Client: The target is a bacterial bAvd-like domain-containing protein: MSTNTTNPQAAIHHKCRELILLLNVNLNHFPRHEKYGLCQEIRQAVYDVLAGIVECQKRYHNKTSLSKLDVRHEQLRTFVNLAFELGYFEFEHHKRARSAAESLRRYTAVSVLINELGAMIGGWIRSLRASPQAE

The starting design is an 85-residue minibinder: GVNIFDFPERALIVFEDEDGDQIAIFFPKSSAREVLEYVEYVIETGEKLDPDADLSPDIVLVGDDVKASEEDLERARDFLRRVLS

Where do they meet?

Consultant: On the target's helices and a nearby loop. The binder's strands lay Phe5, Phe7, Leu12, Ala24, Phe26, Val60 and Val62 across a patch including target Leu21, Leu22, Val25, Ala109 and Leu113. At the edges, binder Arg10 pairs with target Glu18 and Glu116, and binder Asp52 with target Arg96 and Arg98. All structures and binding changes here are computed, and none is confirmed by measurement. Each trial mutates the best binder so far, the parent sequence.

Client: Is predicted binding better with phenylalanine in place of Val60, or not?

Consultant: Not. It's far worse. Val60 rests against target Arg106 and Ala109, and the mutant has no reliable placement. The ring probably needs more room than there is.

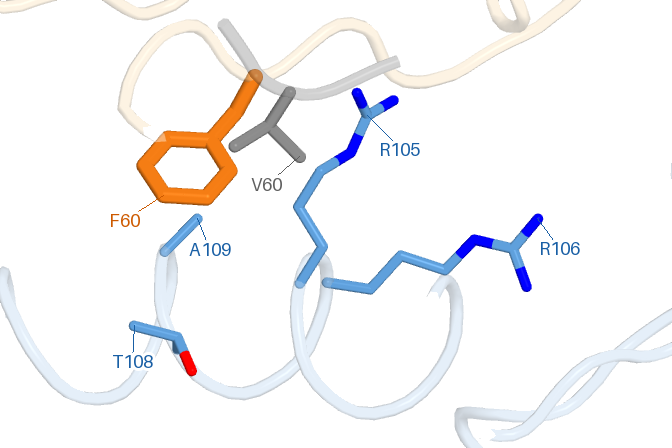
Phenylalanine in place of Val60 near target Arg106 and Ala109, with the old side chain gray, the new one orange and target residues blue. Each close-up shows one of several predicted models, with close polar atoms joined by dashes; the text follows the consensus of the predictions, so the two can differ.

Client: Tell me plainly whether valine in place of Leu61, with phenylalanine in place of Asp65, helps or harms predicted binding.

Consultant: Harms. Leu61 only grazes target Arg106 and Asp65 has no steady partner, yet the modelled complex becomes uncertain. Those contacts don't explain the loss.

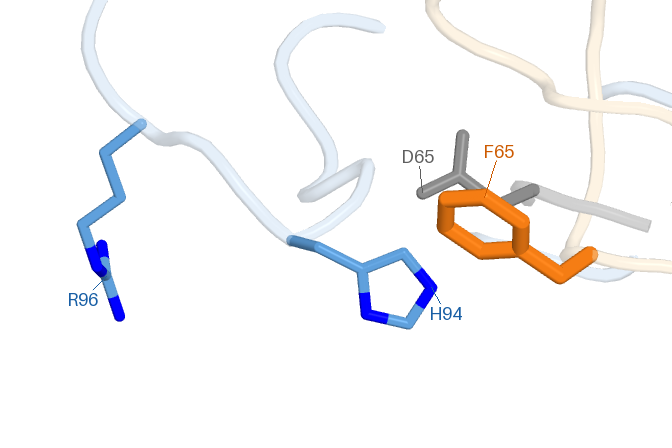
Phenylalanine in place of Asp65, near target His94 and Arg96.

Client: What happens to predicted affinity with isoleucine in place of Leu12 and glutamate in place of Asp64?

Consultant: It falls. Leu12 sits against target Leu21, while Asp64 brushes target His29 and His94. Both mutations keep the chemistry but alter the shape, and either could be why no clear pose emerges.

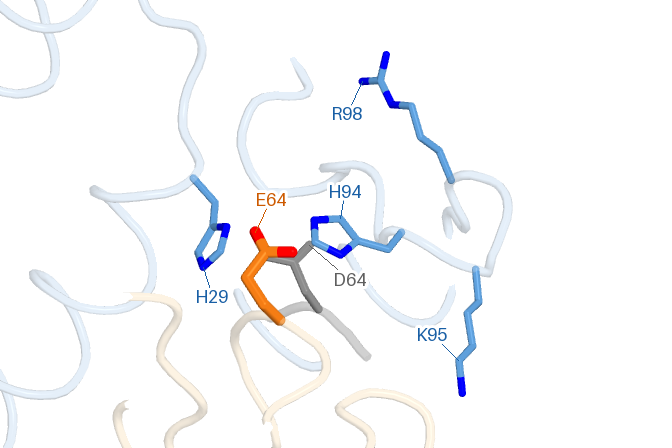
Glutamate in place of Asp64, near target His29 and His94.

Client: Does arginine in place of Phe7, with leucine in place of Arg10, improve predicted binding?

Consultant: No, it's much worse, with no dependable pose. The pair removes both a ring lying on target Glu18 and Leu21 and the charge that pairs with target Glu18 and Glu116. Either loss could matter.

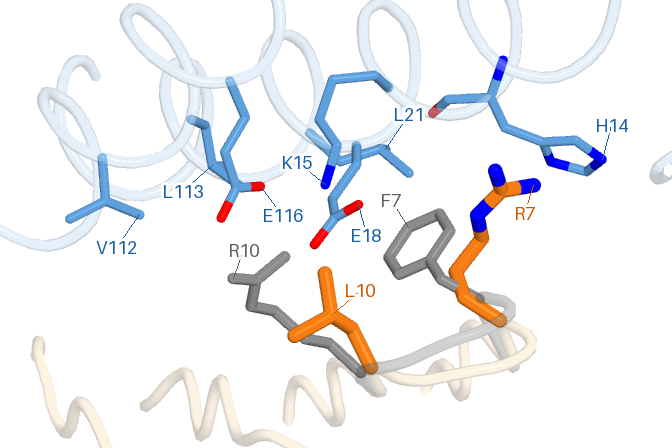
Arginine in place of Phe7 and leucine in place of Arg10, overlaid on the earlier pose near target Glu18, Leu21 and Glu116.

Client: Do isoleucine in place of Pro51 and serine in place of Pro57 help or harm?

Consultant: They help, by prediction, and this becomes the parent sequence. Position 51 trades light contact with target Arg98 and Glu102 for light contact with target His94, and position 57 still skims target Arg105. Binder Ile59 even loses its backbone hydrogen bond to that arginine. The contacts don't account for the gain, though removing prolines may let the loop settle differently.

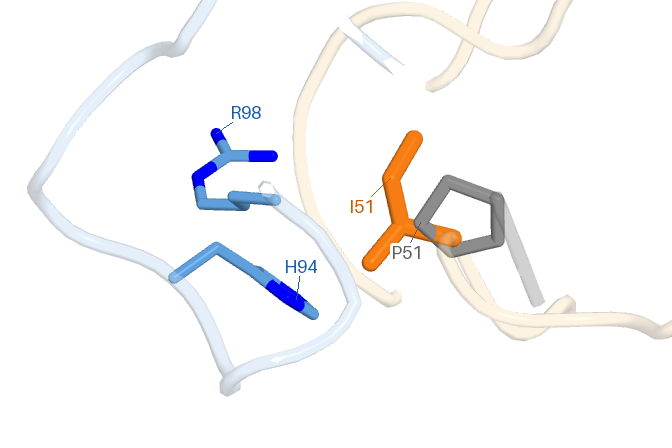
Isoleucine in place of Pro51, near target His94 and Arg98.

Client: What happens to affinity with glycine in place of Ser57 and methionine in place of Ile59?

Consultant: Predicted affinity falls. Both positions only brush target Arg105, before and after, and binder Asp52 actually gains a salt bridge with target Arg96. Glycine may loosen the loop too much, but the pairing leaves that open.

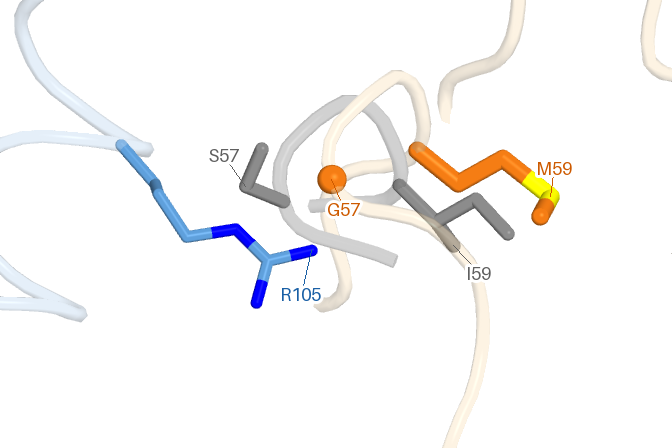
Glycine in place of Ser57 and methionine in place of Ile59, beside target Arg105.

Client: Is binding better with valine in place of Ala24 and serine in place of Asp65?

Consultant: No, it's predicted to be far worse, and the binder finds no convincing position. Ala24 lies against target Val25, while Asp65 hardly reaches target Lys95. I suspect crowding at 24, without being able to clear the serine.

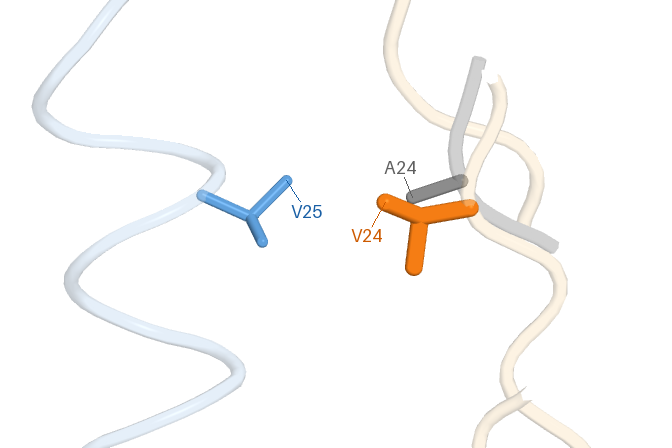
Valine in place of Ala24, beside target Val25.

Client: Plainly, do tyrosine in place of Phe7 and glycine in place of Phe26 help or harm?

Consultant: They harm predicted binding badly, leaving the pose unresolved. Tyrosine adds a hydroxyl to the ring lying on target Glu18 and Leu21. Glycine removes the ring covering target Leu22, Ala109 and Leu113, and tends to weaken strands, so it is the likelier cause.

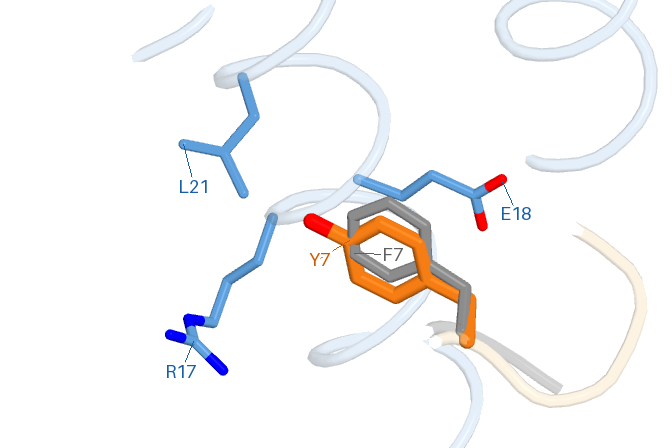
Tyrosine in place of Phe7, overlaid on the earlier pose near target Glu18 and Leu21.

Client: How does affinity respond to arginine in place of both Leu12 and Leu61?

Consultant: It falls steeply in the prediction, and no trustworthy pose remains. Leu12 contacts target Leu21, and Leu61 is at the fringe of target Arg106. Positive charge plausibly suits neither a greasy patch nor a neighbouring arginine.

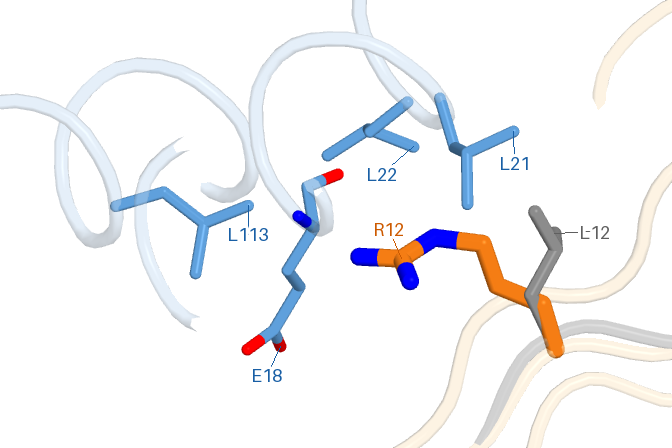
Arginine in place of Leu12, overlaid on the earlier pose near target Leu21 and Leu22.

Client: Is binding better with histidine in place of Phe7, or not?

Consultant: Better, yes, as predicted, so this is the new parent sequence. The pose shifts: His7 leaves target Glu18 and Leu21 and lightly touches target Lys15 and Glu116. Binder Phe5 adds contact with target His14 and Glu18, and binder Asn3 with target Leu21. Binder Ala24 loses target Val25, but binder Glu9 escapes the like charge of target Glu116. The gain seems to come from this overall resettling.

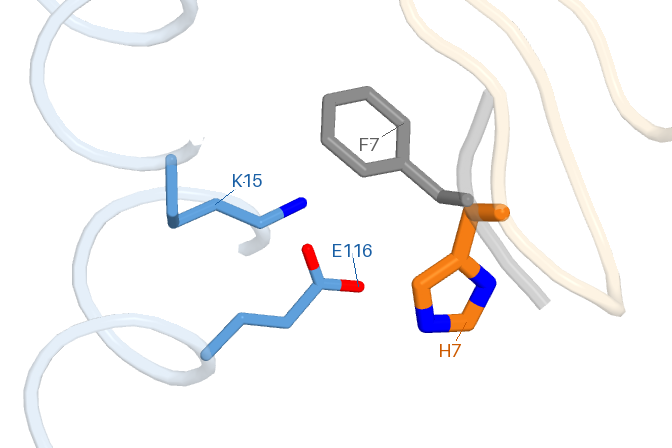
Histidine in place of Phe7 near target Lys15 and Glu116, with the old binder overlaid on the new pose.

Client: Do leucine in place of Phe5 and glutamate in place of Ser57 help or harm?

Consultant: They harm predicted binding greatly. Phe5 spans target His14, Arg17, Glu18 and Leu21, whereas leucine reaches only the latter two. Glu57 keeps the backbone hydrogen bond that Ser57 now makes to target Arg105, so suspicion falls on the missing ring.

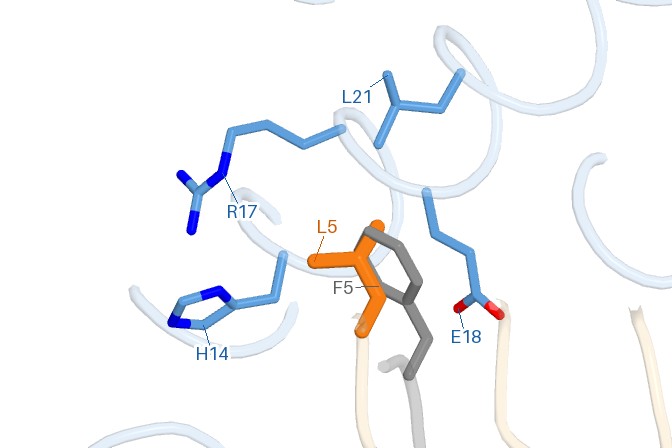
Leucine in place of Phe5, near target His14, Arg17, Glu18 and Leu21.

Client: What happens to affinity with lysine in place of Phe5 and valine in place of Ser57?

Consultant: Predicted affinity drops sharply. Lysine keeps contact with target Glu18 and Leu21 but brings its charge close to target Arg17, and Val57 loses the hydrogen bond to target Arg105. Binder His7 gains hydrogen bonds to target Lys15 and Glu18, apparently too little compensation.

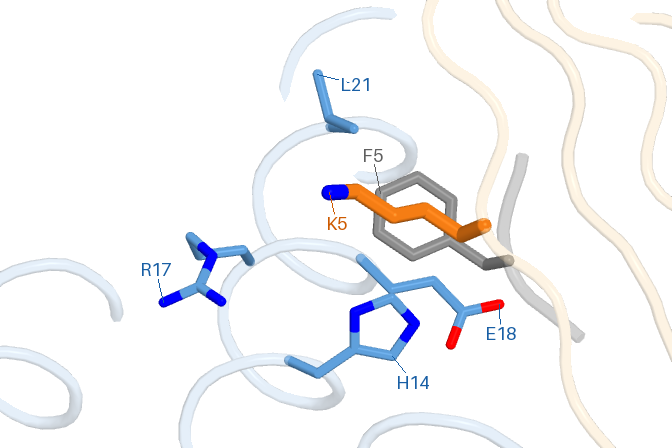
Lysine in place of Phe5, near target Arg17, Glu18 and Leu21.

Client: Is predicted binding better with leucine in place of Ala24 and glutamate in place of Asp65?

Consultant: No, far worse, with no settled arrangement. Ala24 just touches target Leu22, and Asp65 has no lasting contact. Crowding at 24 would fit the valine result too, but both trials also mutate Asp65.

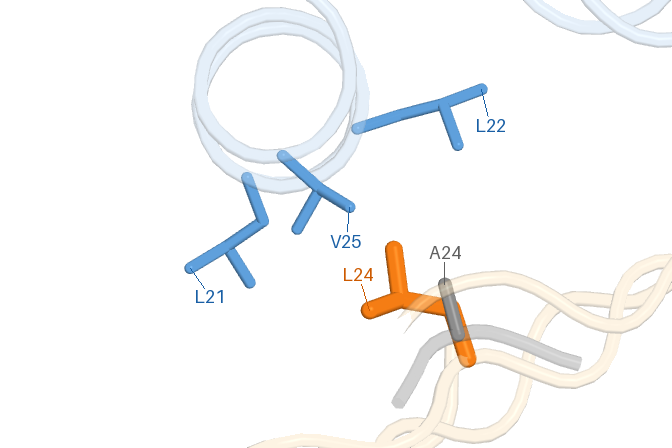
Leucine in place of Ala24, near target Leu21, Leu22 and Val25.

Client: Tell me whether histidine in place of Ile4, with methionine in place of Val62, helps or harms.

Consultant: Harms, and heavily, in the prediction. Position 4 makes no steady target contact either way. Val62 nestles among target Val25, Asn26, Phe91 and Arg106; methionine keeps only Arg106 and reaches toward target Leu22 and Ala109. The longer chain probably fits that hollow poorly, though a cost from His4 remains possible.

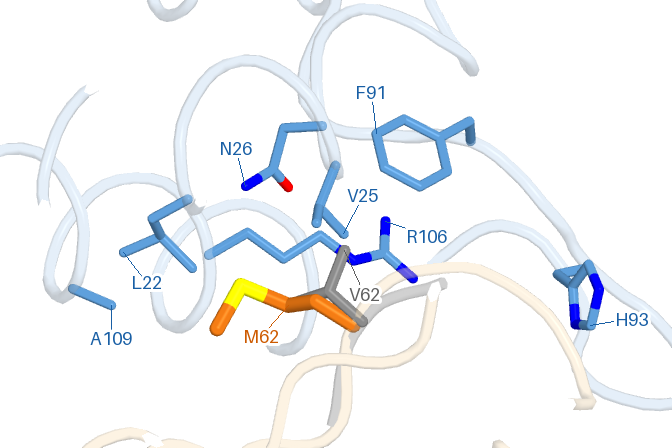
Methionine in place of Val62, among target Leu22, Val25, Asn26, Phe91, Arg106 and Ala109.

Client: What does aspartate in place of Gly63 do to affinity?

Consultant: Predicted affinity falls. Glycine scarcely meets target Val25 and His29, while aspartate presses on Val25 and hydrogen-bonds to target Asn28 and His29. However, binder Phe26 loses target Val112. The new bonds may not repay the cost of stripping water from a charge or constraining the loop.

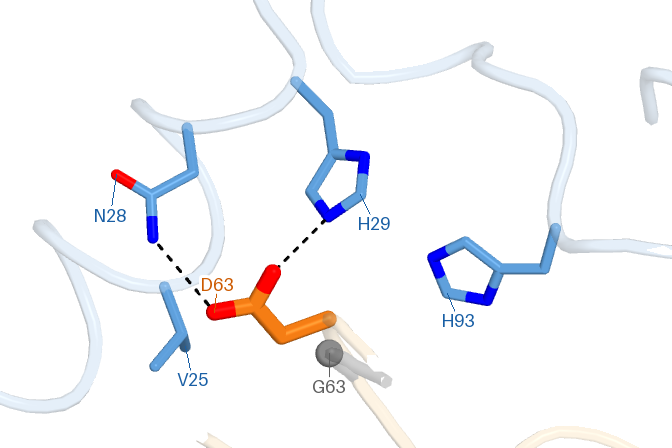
Aspartate in place of Gly63, near target Val25, Asn28 and His29.

Client: Is binding better with aspartate in place of Ser57?

Consultant: Not better; it's predicted to be about unchanged, so serine stays. Aspartate keeps the backbone bond to target Arg105 and adds packing there, and binder Asn3 bonds to target Arg17. Binder Arg10 and Phe26 both lose target Val112, which may cancel those gains.

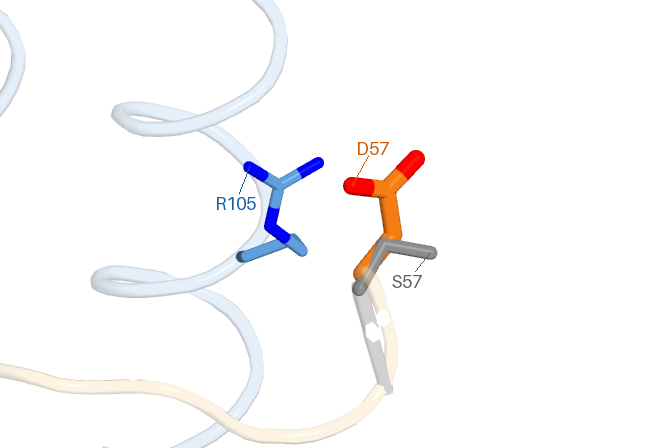
Aspartate in place of Ser57, beside target Arg105.

Client: Does isoleucine in place of Phe5 help or harm?

Consultant: It harms predicted binding severely. Isoleucine still meets target His14, Glu18 and Leu21 but misses Arg17, and binder Arg10 and Phe26 slip off target Val112. This lone mutation suggests that being hydrophobic is not enough here, and that the broad, flat ring matters.

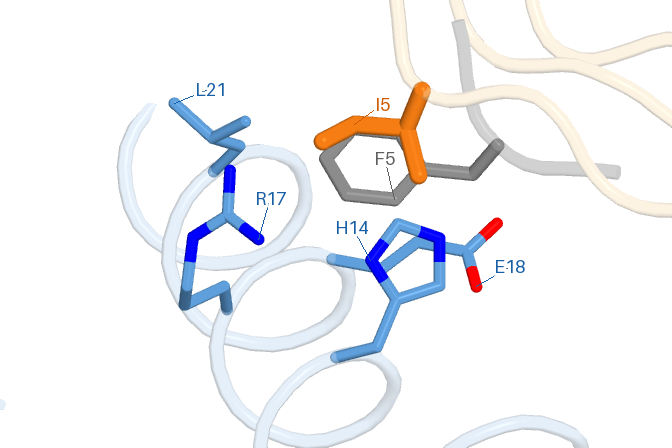
Isoleucine in place of Phe5, near target His14, Arg17, Glu18 and Leu21.

Client: What happens to affinity with histidine in place of Arg10 and proline in place of Ile51?

Consultant: Predicted affinity rises, and both mutations enter the parent sequence. His10 keeps contact with target Val112 and swaps arginine's salt bridge to target Glu116 for a hydrogen bond and close packing. The restored Pro51 lies on target His93 rather than His94. Binder His7, Ala24 and Ser57 also gain packing on target Glu116, Val25 and Arg105, respectively. The fit looks snugger, but neither mutation can take the credit alone.

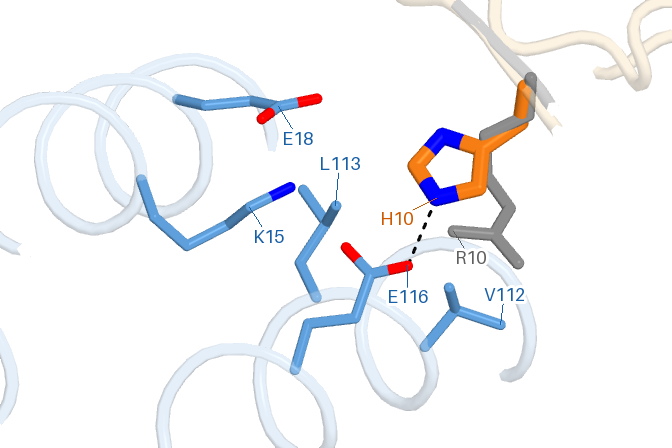
Histidine in place of Arg10, near target Val112 and Glu116.

Client: Is binding better with valine in place of Phe5, or not?

Consultant: Not. It's predicted to be far worse. Valine retains target Glu18 but loses His14, Arg17 and Leu21. Binder His7 also lets go of target Glu116, and binder His10 of target Val112, so the ring seems to steady its neighbours too.

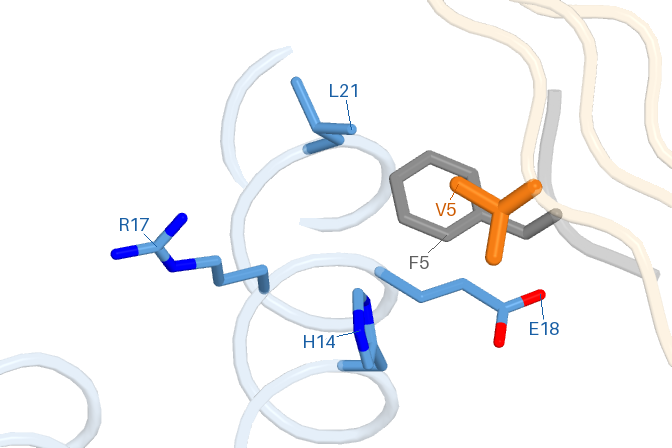
Valine in place of Phe5, near target His14, Arg17, Glu18 and Leu21.

Client: Which design comes out best overall?

Consultant: The one with histidine in place of both Phe7 and Arg10, and serine in place of Pro57. It has a confidently modelled interface and is predicted to bind far better than the start: GVNIFDHPEHALIVFEDEDGDQIAIFFPKSSAREVLEYVEYVIETGEKLDPDADLSSDIVLVGDDVKASEEDLERARDFLRRVLS

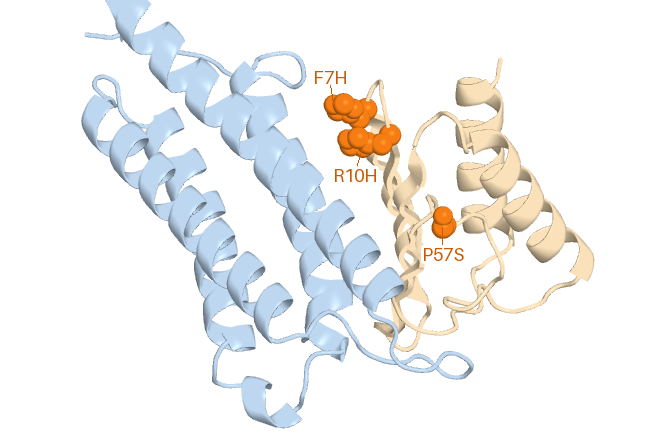
The final complex, with the target pale blue, the binder pale orange and side chains that differ from the start as orange spheres.

Client: So what does this target want from a binder?

Consultant: The predictions most clearly favor phenylalanine at binder position 5, spread across target His14, Arg17, Glu18 and Leu21. They also favor histidines at 7 and 10, compact polar rings that hydrogen-bond to target Glu116.

The centre of the interface keeps its hydrophobic side chains: binder Leu12 on target Glu18 and Leu22, Phe26 on target Ala109, Val112 and Leu113, little Ala24 on target Val25, Val60 on target Arg105 and Arg106, and Val62 on target Val25, Asn26 and Phe91. In the binder's loops, serine or aspartate at 57 suits target Arg105, Asp52 pairs with target Arg96, and Gly63 bonds through its backbone to target His93.

The predictions argue against aliphatic replacements at 5, a bulky ring at 60 and aspartate at 63. Paired mutations also caution, less firmly, against enlarging 24 or 62, stripping the ring from 26 and putting positive charge at 5, 12 or 61. Extra hydrogen bonds alone are no assurance of better predicted binding.